Mutating a nanobody against a NifU N-terminal domain protein

The target is a NifU N-terminal domain-containing protein from an unclassified member of the Acidobacteriota, part of a family involved in iron–sulfur cluster assembly.

Target sequence: MFTQQLLDYFYNPRNAGELPSPAITTEATNPACGDILQLSVLVKDGMIEAVRFKAQGCVASVACGSILTEIAKGKTLAEAAQIKAEDLSNSLGGLPQHSRHAALLAIDALQTVIKSAQKTPRETP

The site combines helical residues (L7, F10, Y11, V59, V62), strand residues (E27, I36, K54, A55, Q56) and loop residues (F2, P13, G57, C58). The binder is a 118-residue nanobody, numbered sequentially along its chain rather than by an antibody scheme.

Starting nanobody: QVQLQESGGGLVQPGGSLRLSCAASGSISSDYVMGWYRQVPGKERELVATIFEDGETYFADSARGRFTISRGNAKNTVYLQMNNLKPEDTAVYYCWSVDLRGWYEQTWGQGTQVTVSS

In silico complex, binder last:
């Protein structure tokens, strides 16, 4: 069963949506189930200034995407790269066993967008 | 666009039962989460029950053990069976849905009044 914390992030997603250019938007897909998590990040001075998410899949994917945006905002790219799936699960009060893939997908999406942000030429002084 | 229509509300004595129905029309995917909220005047809507896309259910503490939620055979109808009703269950009940395949698009019904009064 889902915790009340997880359900709060499902019923009331924080930071839902997409950021326009020059924010970087990427997505990760779980090939086994087809779930998609999209992240948009605006990086300024090496830090995540704004982040939004969109999810297509399951309840836990929505909740994980939402909590991830709250944890990642304000961090440097290096700090955000250290966020783990268990950090998301713990912040939501624990994930059911069959929903743990949602945290892994969120971390995959985060790693993808960080890689894309590190390759952006406009980040170079 | 999904549209939701509630029915089955009414006046009932304490300890009585009612069954609410919600019919969804329009474009419906297999990955809709459906459920019920209720609202007492002057308060925010509160969750009552949810039936998830895989058939699992969730109930608020106030409803647990007294209410059940189910889908109809066509999966475009959701029922809320309310037993052992109490005066504090008096509210407008709203059907609610989320399209998990539609990037979390929410839809609300117009509401049906439930009044539990001696």
């Amino acid at each position: 069963m889902f915790t009340q914390q997880l359900l709060d992030y499902f019923y009331n997603p924080r930071n839902a949506g997409e950021l326009p250019s020059p924010a970087i938007t990427t997505e990760a897909t779980n090939p086994a189930c087809g779930d998609i998590l999209q992240l948009s990040v605006l990086v300024k001075d090496g830090m995540i200034e704004a982040v939004r998410f969109k999810a297509q899949g399951c309840v836990a994917s929505v909740a994980c995407g939402s909590i991830l945006t709250e944890i990642a905002k304000g961090k440097t790219l290096a700090e955000a790269a250290q966020i783990k799936a268990e950090d998301l699960s713990n912040s939501l009060g624990g994930l059911p066993q069959h929903s743990r893939h949602a945290a892994l997908l969120a971390i995959d999406a985060l790693q993808t967008v960080i890689k894309s942000a590190q390759k952006t030429p406009r980040e170079t002084p | 666009q999904v549209q939701l229509q509630e029915s089955g509300g009414g006046l009932v004595q304490p300890g009585g039962s009612l069954r609410l129905s919600c019919a969804a029309s329009g474009s419906i995917s297999s990955d809709y989460v459906m459920g019920w909220y209720r609202q007492v005047p002057g308060k925010e809507r509160e969750l009552v029950a949810t039936i998830f896309e895989d058939g699992e259910t969730y109930f608020a503490d106030s409803a647990r053990g007294r209410f059940t939620i189910s889908r109809g055979n066509a999966k475009n109808t959701v029922y809320l069976q309310m037993n052992n009703l109490k005066p504090e269950d008096t509210a407008v009940y709203y059907c609610w849905s989320v399209d998990l395949r539609g990037w979390y698009e929410q839809t609300w019904g117009q509401g049906t009044q439930v009044t539990v009064s001696s």

All structures here, and all verdicts on whether binding rises, falls or holds, are computed rather than measured. Mutations are always in the binder. Each mutant is made from, and compared with, the best design so far, called the template.

1. Would you expect T50→H together with Y58→F to destabilise the complex? Result: Yes, it is predicted to be greatly destabilised. In the template's CDR2, T50 hydrogen-bonds to target Y11 and Y58 rests against target L7. Histidine brings a larger ring with different hydrogen-bonding geometry, while phenylalanine removes a hydroxyl. The mutant has no reliable modelled pose, and neither mutation can be blamed alone. The template stays.

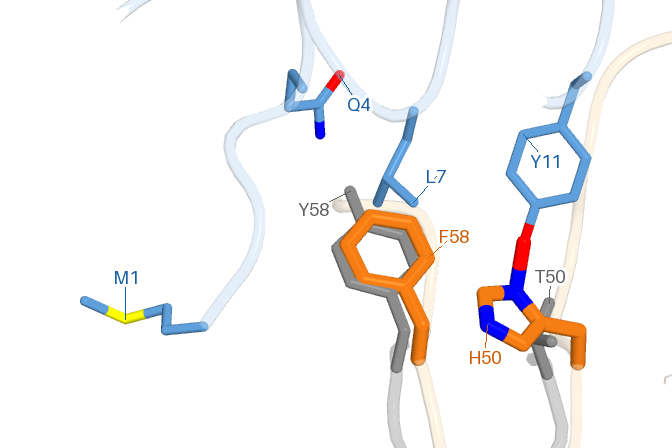
T50→H and Y58→F near target L7 and Y11, with old side chains in gray, new ones in orange and target residues in blue. Each close-up shows one of several predicted models, with close polar atoms joined by dashes; the text follows the consensus of the predictions, so the two can differ.

2. Do F52→M and T57→S improve binding to the target? Result: Yes, predicted binding improves. Both lie in CDR2. M52 meets target V59 as the phenylalanine did, and position 57 has no steady contact before or after. In CDR3, binder W103 gains a hydrogen bond to target Q56, while a backbone hydrogen bond between binder R101 and that glutamine disappears. Flexible methionine may let the nanobody settle differently, but the two mutations are not tested apart. Both enter the template.

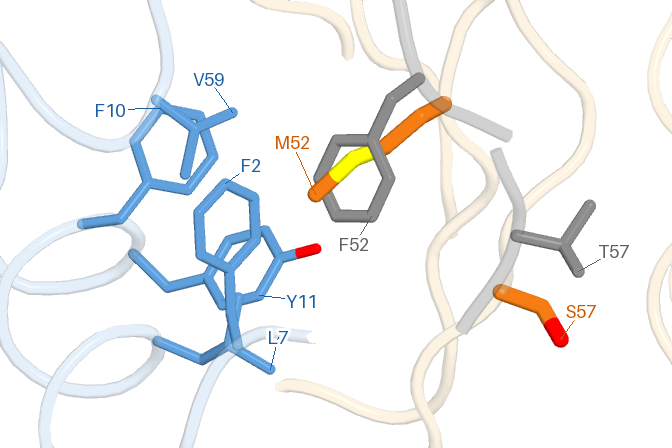
F52→M and T57→S with target F2, L7, F10, Y11 and V59.

3. Rate E56→M: helps, hurts, or neutral? Result: It is predicted to help. This CDR2 position only grazes target M1, whether it holds glutamate or methionine, so the contacts do not explain the gain. One possibility is that an uncharged, greasy side chain is better suited to the neighbourhood of target M1 and F2 than a carboxylate, which prefers water. M56 is carried forward.

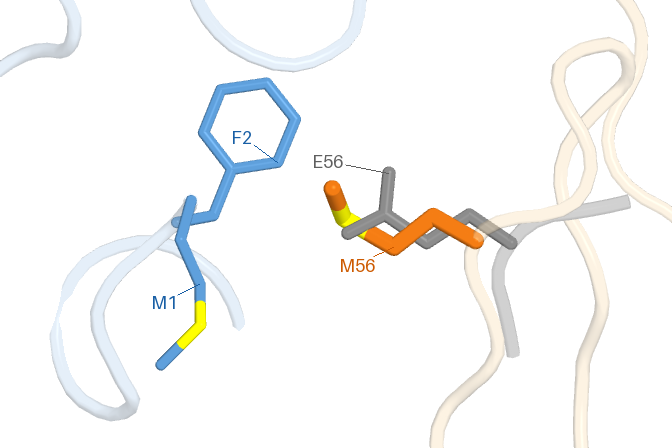
E56→M beside target M1 and F2.

4. How would you characterise the impact of Y58→S on the bound state? Result: The modelled bound state is about as stable as before. The tyrosine lies against target L7, whereas the small serine only brushes L7 and Y11. Meanwhile, binder M56 comes to rest on target F2, which may make up for the lost packing. The aromatic ring seems dispensable, but with no clear gain the template keeps Y58.

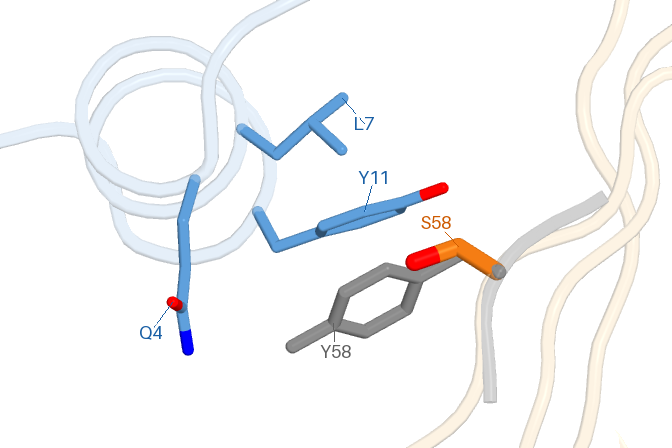
Y58→S with target Q4, L7 and Y11.

5. Label the Y58→T variant as gain, loss, or neutral with respect to binding. Result: A predicted gain. Threonine gives up the tyrosine's contact with target L7 and packs against target Y11 instead, and binder M56 again settles on target F2. Since serine also allows that F2 contact, threonine's advantage plausibly comes from its extra methyl group, which offers more surface to the Y11 ring. T58 joins the template.

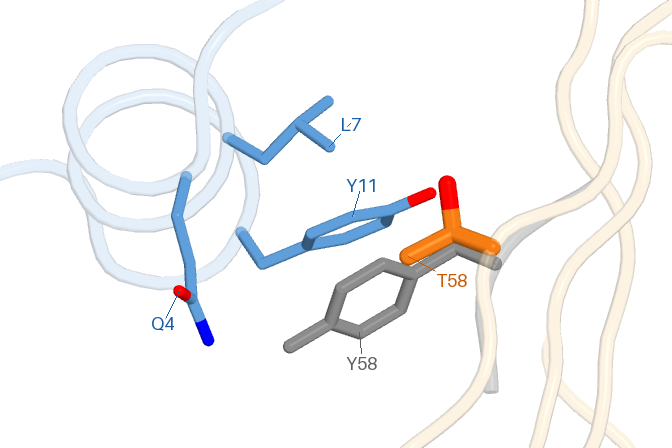
Y58→T with target Q4, L7 and Y11.

6. Does the L100→W variant hold on to the target more tightly? Result: Seemingly not; its predicted grip loosens sharply. In CDR3, L100 nestles against target F10, C58 and V59, and its backbone hydrogen-bonds to the backbone of target G57. With tryptophan, no dependable pose emerges. The indole is probably too bulky to fit while the two backbones stay paired. L100 is retained.

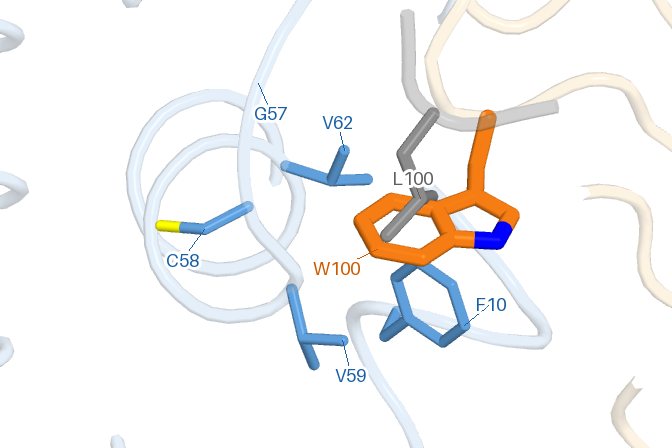
L100→W among target F10, G57, C58, V59 and V62.

7. Would you expect T50→N with V98→Y to destabilise the complex? Result: Yes, a large loss of stability is predicted. Binder T50 both hydrogen-bonds to and packs against target Y11, while V98 in CDR3 lightly touches target F10. Asparagine can form hydrogen bonds but lacks threonine's methyl group, and tyrosine needs much more room than valine. Either could be responsible, and the mutant's placement is too uncertain to tell. Neither is kept.

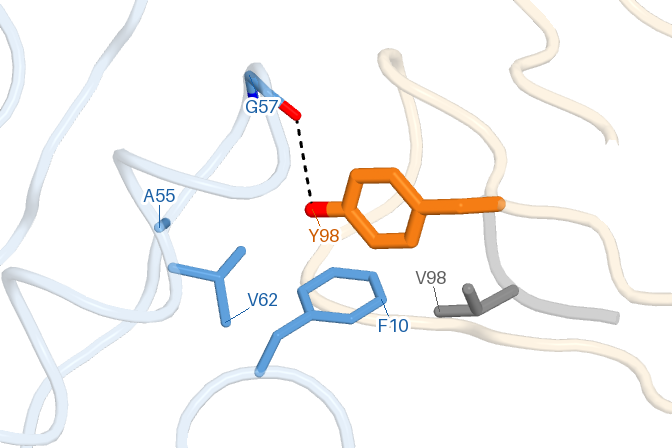
V98→Y, one of the two mutations, near target F10, A55, G57 and V62.

8. Does R101→A improve binding to the target? Result: No, predicted binding becomes much worse. This CDR3 arginine makes only glancing contact with target Q56, and so does the alanine, leaving the drop unexplained by contacts. Arginine might support the loop's shape or supply a useful charge, but that is conjecture. The template keeps R101.

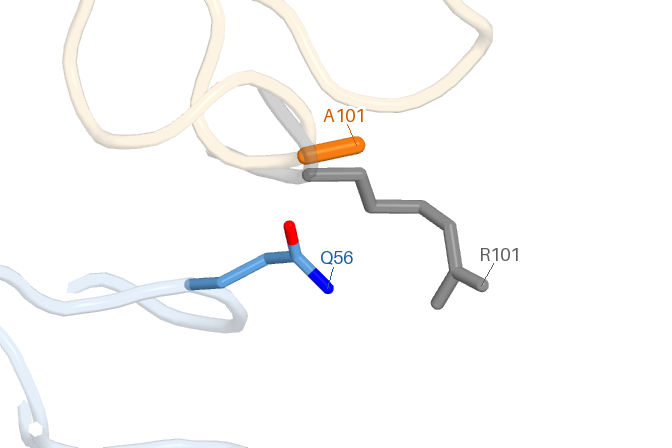
R101→A next to target Q56.

9. Rate T50→N combined with L100→F: helps, hurts, or neutral? Result: It is predicted to hurt badly. The pair alters both the binder's hydrogen bond to target Y11 and the leucine lying against target F10, C58 and V59, and no trustworthy pose is found. Phenylalanine is hydrophobic, but its rigid ring may not fit where leucine does. T50→N also appears in mutant 7, so it could equally be the cause. The template is unchanged.

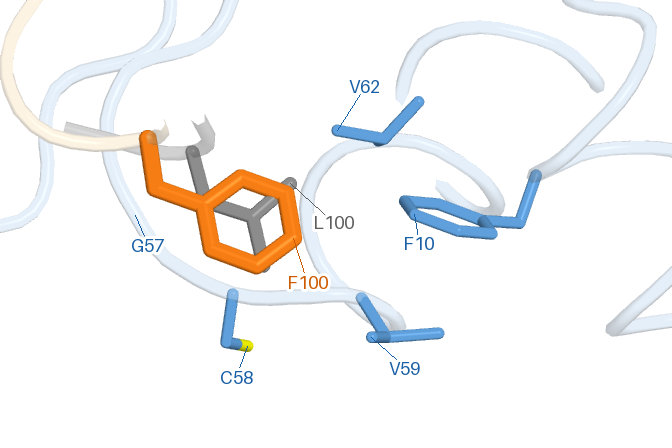
L100→F, laid onto the template's pose, with target F10, G57, C58, V59 and V62.

10. How would you characterise the impact of V33→L and W103→I on the bound state? Result: The bound state is predicted to be strongly destabilised. V33 in CDR1 contacts target F10. W103 in CDR3 spreads over target I36, K54, A55 and Q56, and hydrogen-bonds to Q56. Isoleucine has neither the broad face nor the ring NH of tryptophan, and leucine may crowd F10. The mutant cannot be placed with confidence, and the two effects cannot be separated. Both mutations are dropped.

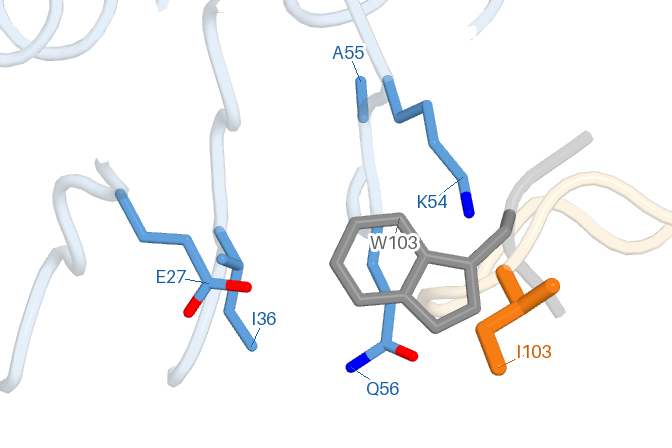
W103→I, laid onto the template's pose, with target E27, I36, K54, A55 and Q56.

11. Label the T58→I variant as gain, loss, or neutral for binding. Result: A predicted loss. Isoleucine is branched like threonine but larger and without a hydroxyl, and it packs on target L7 instead of Y11. Tyrosine also favors L7, serine barely reaches either, and both fall short of threonine. This suggests that a compact fit against Y11 matters more here than added hydrophobic bulk. T58 stays.

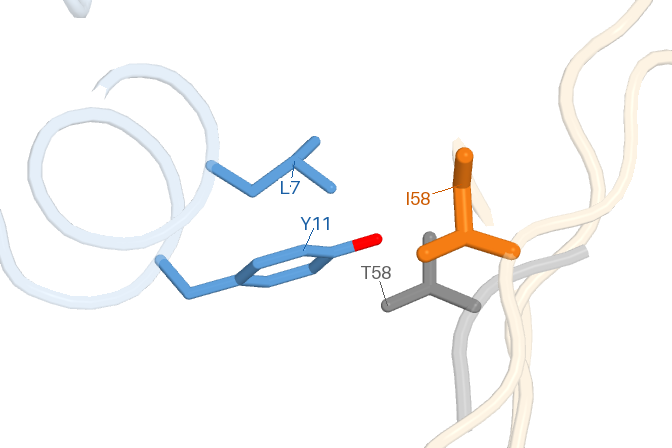
T58→I with target L7 and Y11.

12. Does the variant carrying T58→S and L100→D hold on more tightly? Result: Seemingly not; its predicted grip is far weaker, and no reliable pose is found. Serine removes the methyl from the residue that packs on target Y11. Aspartate puts a charge where leucine meets the nonpolar target residues F10, C58 and V59. Serine at 58 is tolerated in mutant 4, so the aspartate is the likelier culprit, though it is not tested alone. Neither is adopted.

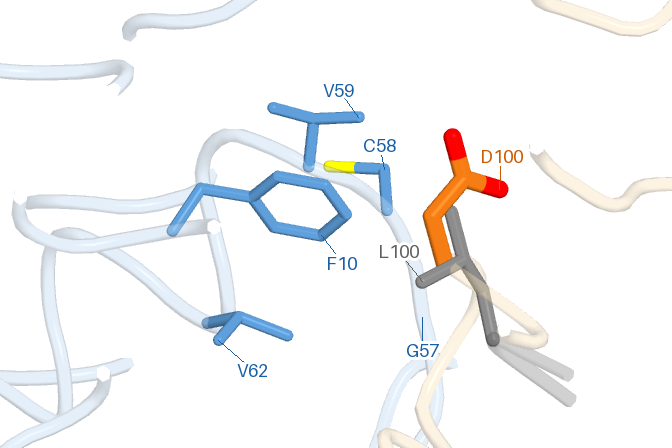
L100→D, laid onto the template's pose, with target F10, G57, C58, V59 and V62.

13. Would you expect M56→E to destabilise the complex? Result: Yes, it is likely to be heavily destabilised. Binder M56 now packs on target F2, whereas the restored glutamate loses that contact and merely grazes target M1. A carboxylate is a poor partner for the face of a phenyl ring. The predicted loss is larger than the gain in mutant 3, perhaps because the F2 contact has formed since then. M56 remains.

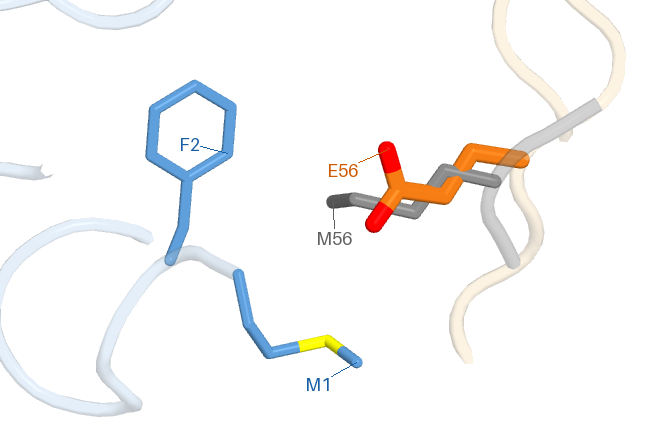
M56→E beside target M1 and F2.

14. Does Y104→L improve binding to the target? Result: No, it is predicted to make binding far worse. This CDR3 tyrosine lies against target F10, P13 and V62 and hydrogen-bonds to the backbone of F10. The leucine mutant yields no convincing pose. Leucine is shorter and has no hydroxyl, so it probably sacrifices both the ring packing and the polar anchor. Y104 is kept.

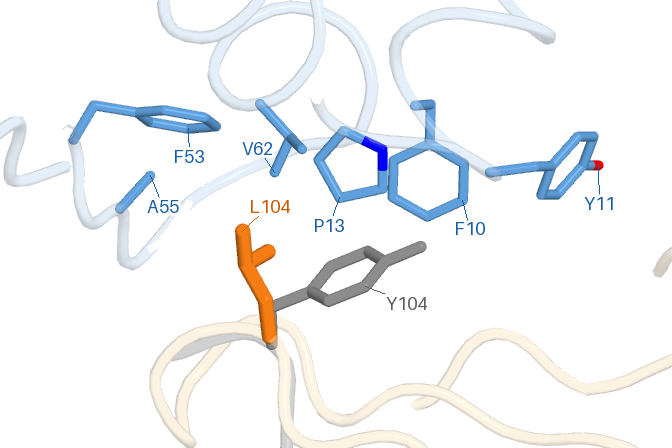
Y104→L among target F10, Y11, P13, F53, A55 and V62.

15. Rate D31→E: helps, hurts, or neutral? Result: It is roughly neutral in the prediction. D31 in CDR1 just brushes target G57, and the longer glutamate makes no lasting contact. Keeping the same charge at the edge of the interface apparently changes little. The template keeps D31.

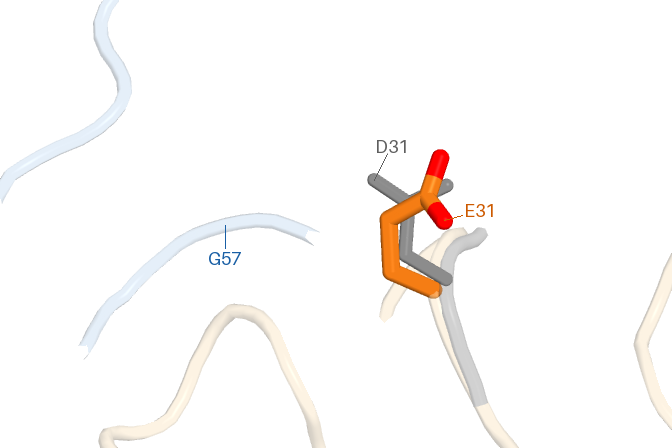
D31→E near target G57.

16. How would you characterise the impact of Y32→N with M56→E on the bound state? Result: The modelled bound state is much less stable. Position 32 in CDR1 has no steady target contact with either side chain. At 56, methionine's packing on target F2 gives way to faint contact with M1 and F2. M56→E alone causes a large predicted loss in mutant 13, so it could account for this one, leaving the effect of Y32→N unknown. The template stands.

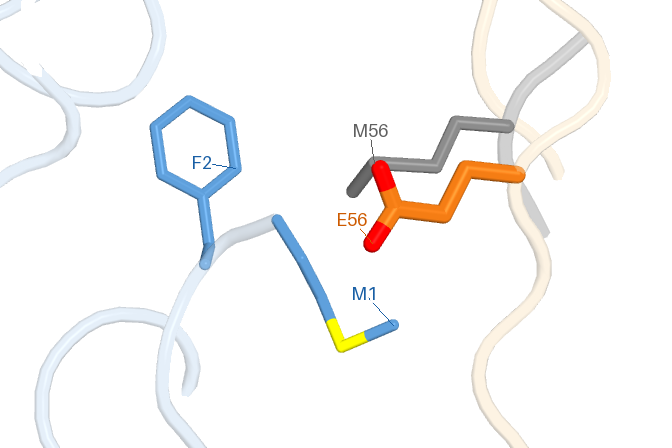
M56→E, one of the two mutations, with target M1 and F2.

17. Label the variant with L100→I and R101→N as gain, loss, or neutral for binding. Result: A large predicted loss. Binder I100 keeps the backbone hydrogen bond to target G57 and still packs on F10 and C58, but trades contact with V59 for G57. Binder N101 skims target Q56, as arginine did, and also G57. Isoleucine's earlier branch point may fit less well, yet mutant 8 shows that losing the arginine can be costly by itself, so the cause is unresolved. Neither mutation is kept.

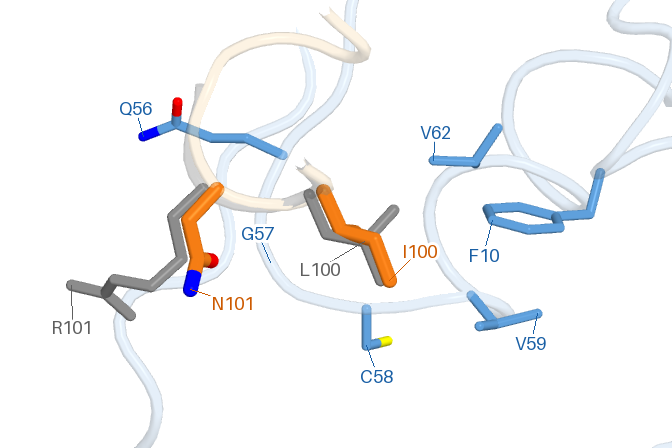
L100→I and R101→N with target F10, Q56, G57, C58, V59 and V62.

The best design overall is mutant 5, which carries F52→M, E56→M, T57→S and Y58→T, all in CDR2. It is predicted to bind far better than the starting nanobody, and its interface is modelled with confidence.

Final nanobody: QVQLQESGGGLVQPGGSLRLSCAASGSISSDYVMGWYRQVPGKERELVATIMEDGMSTFADSARGRFTISRGNAKNTVYLQMNNLKPEDTAVYYCWSVDLRGWYEQTWGQGTQVTVSS

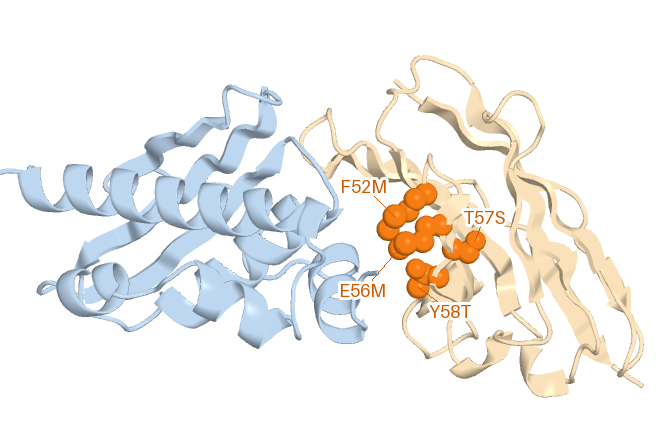
The whole final complex, with the target in pale blue, the binder in pale orange and side chains that differ from the start as orange spheres.

What does this target want from a binder? The predictions favor close packing around its aromatic residues F2, F10 and Y11. Target F2 is met by binder M52, which also reaches V59, and by M56, where methionine is clearly preferred to glutamate. Target Y11 is surrounded by framework L47, W96 and the threonines at 50 and 58. T50 supplies a hydrogen bond, and compact threonine does better at 58 than tyrosine, serine or isoleucine.

Around target F10, the predictions favor keeping binder V33, a leucine at 100 with its backbone paired to target G57, and a tyrosine at 104 for both packing and hydrogen bonding. Binder W103 covers the target's strand residues and bonds to Q56, and R101 is worth keeping despite its slight contact. They argue against tryptophan at 100, glutamate at 56, alanine at 101 and leucine at 104. Aspartate or phenylalanine at 100 and replacements at 33, 50, 98 and 103 also fare poorly, but only in paired mutations, so those warnings are less certain.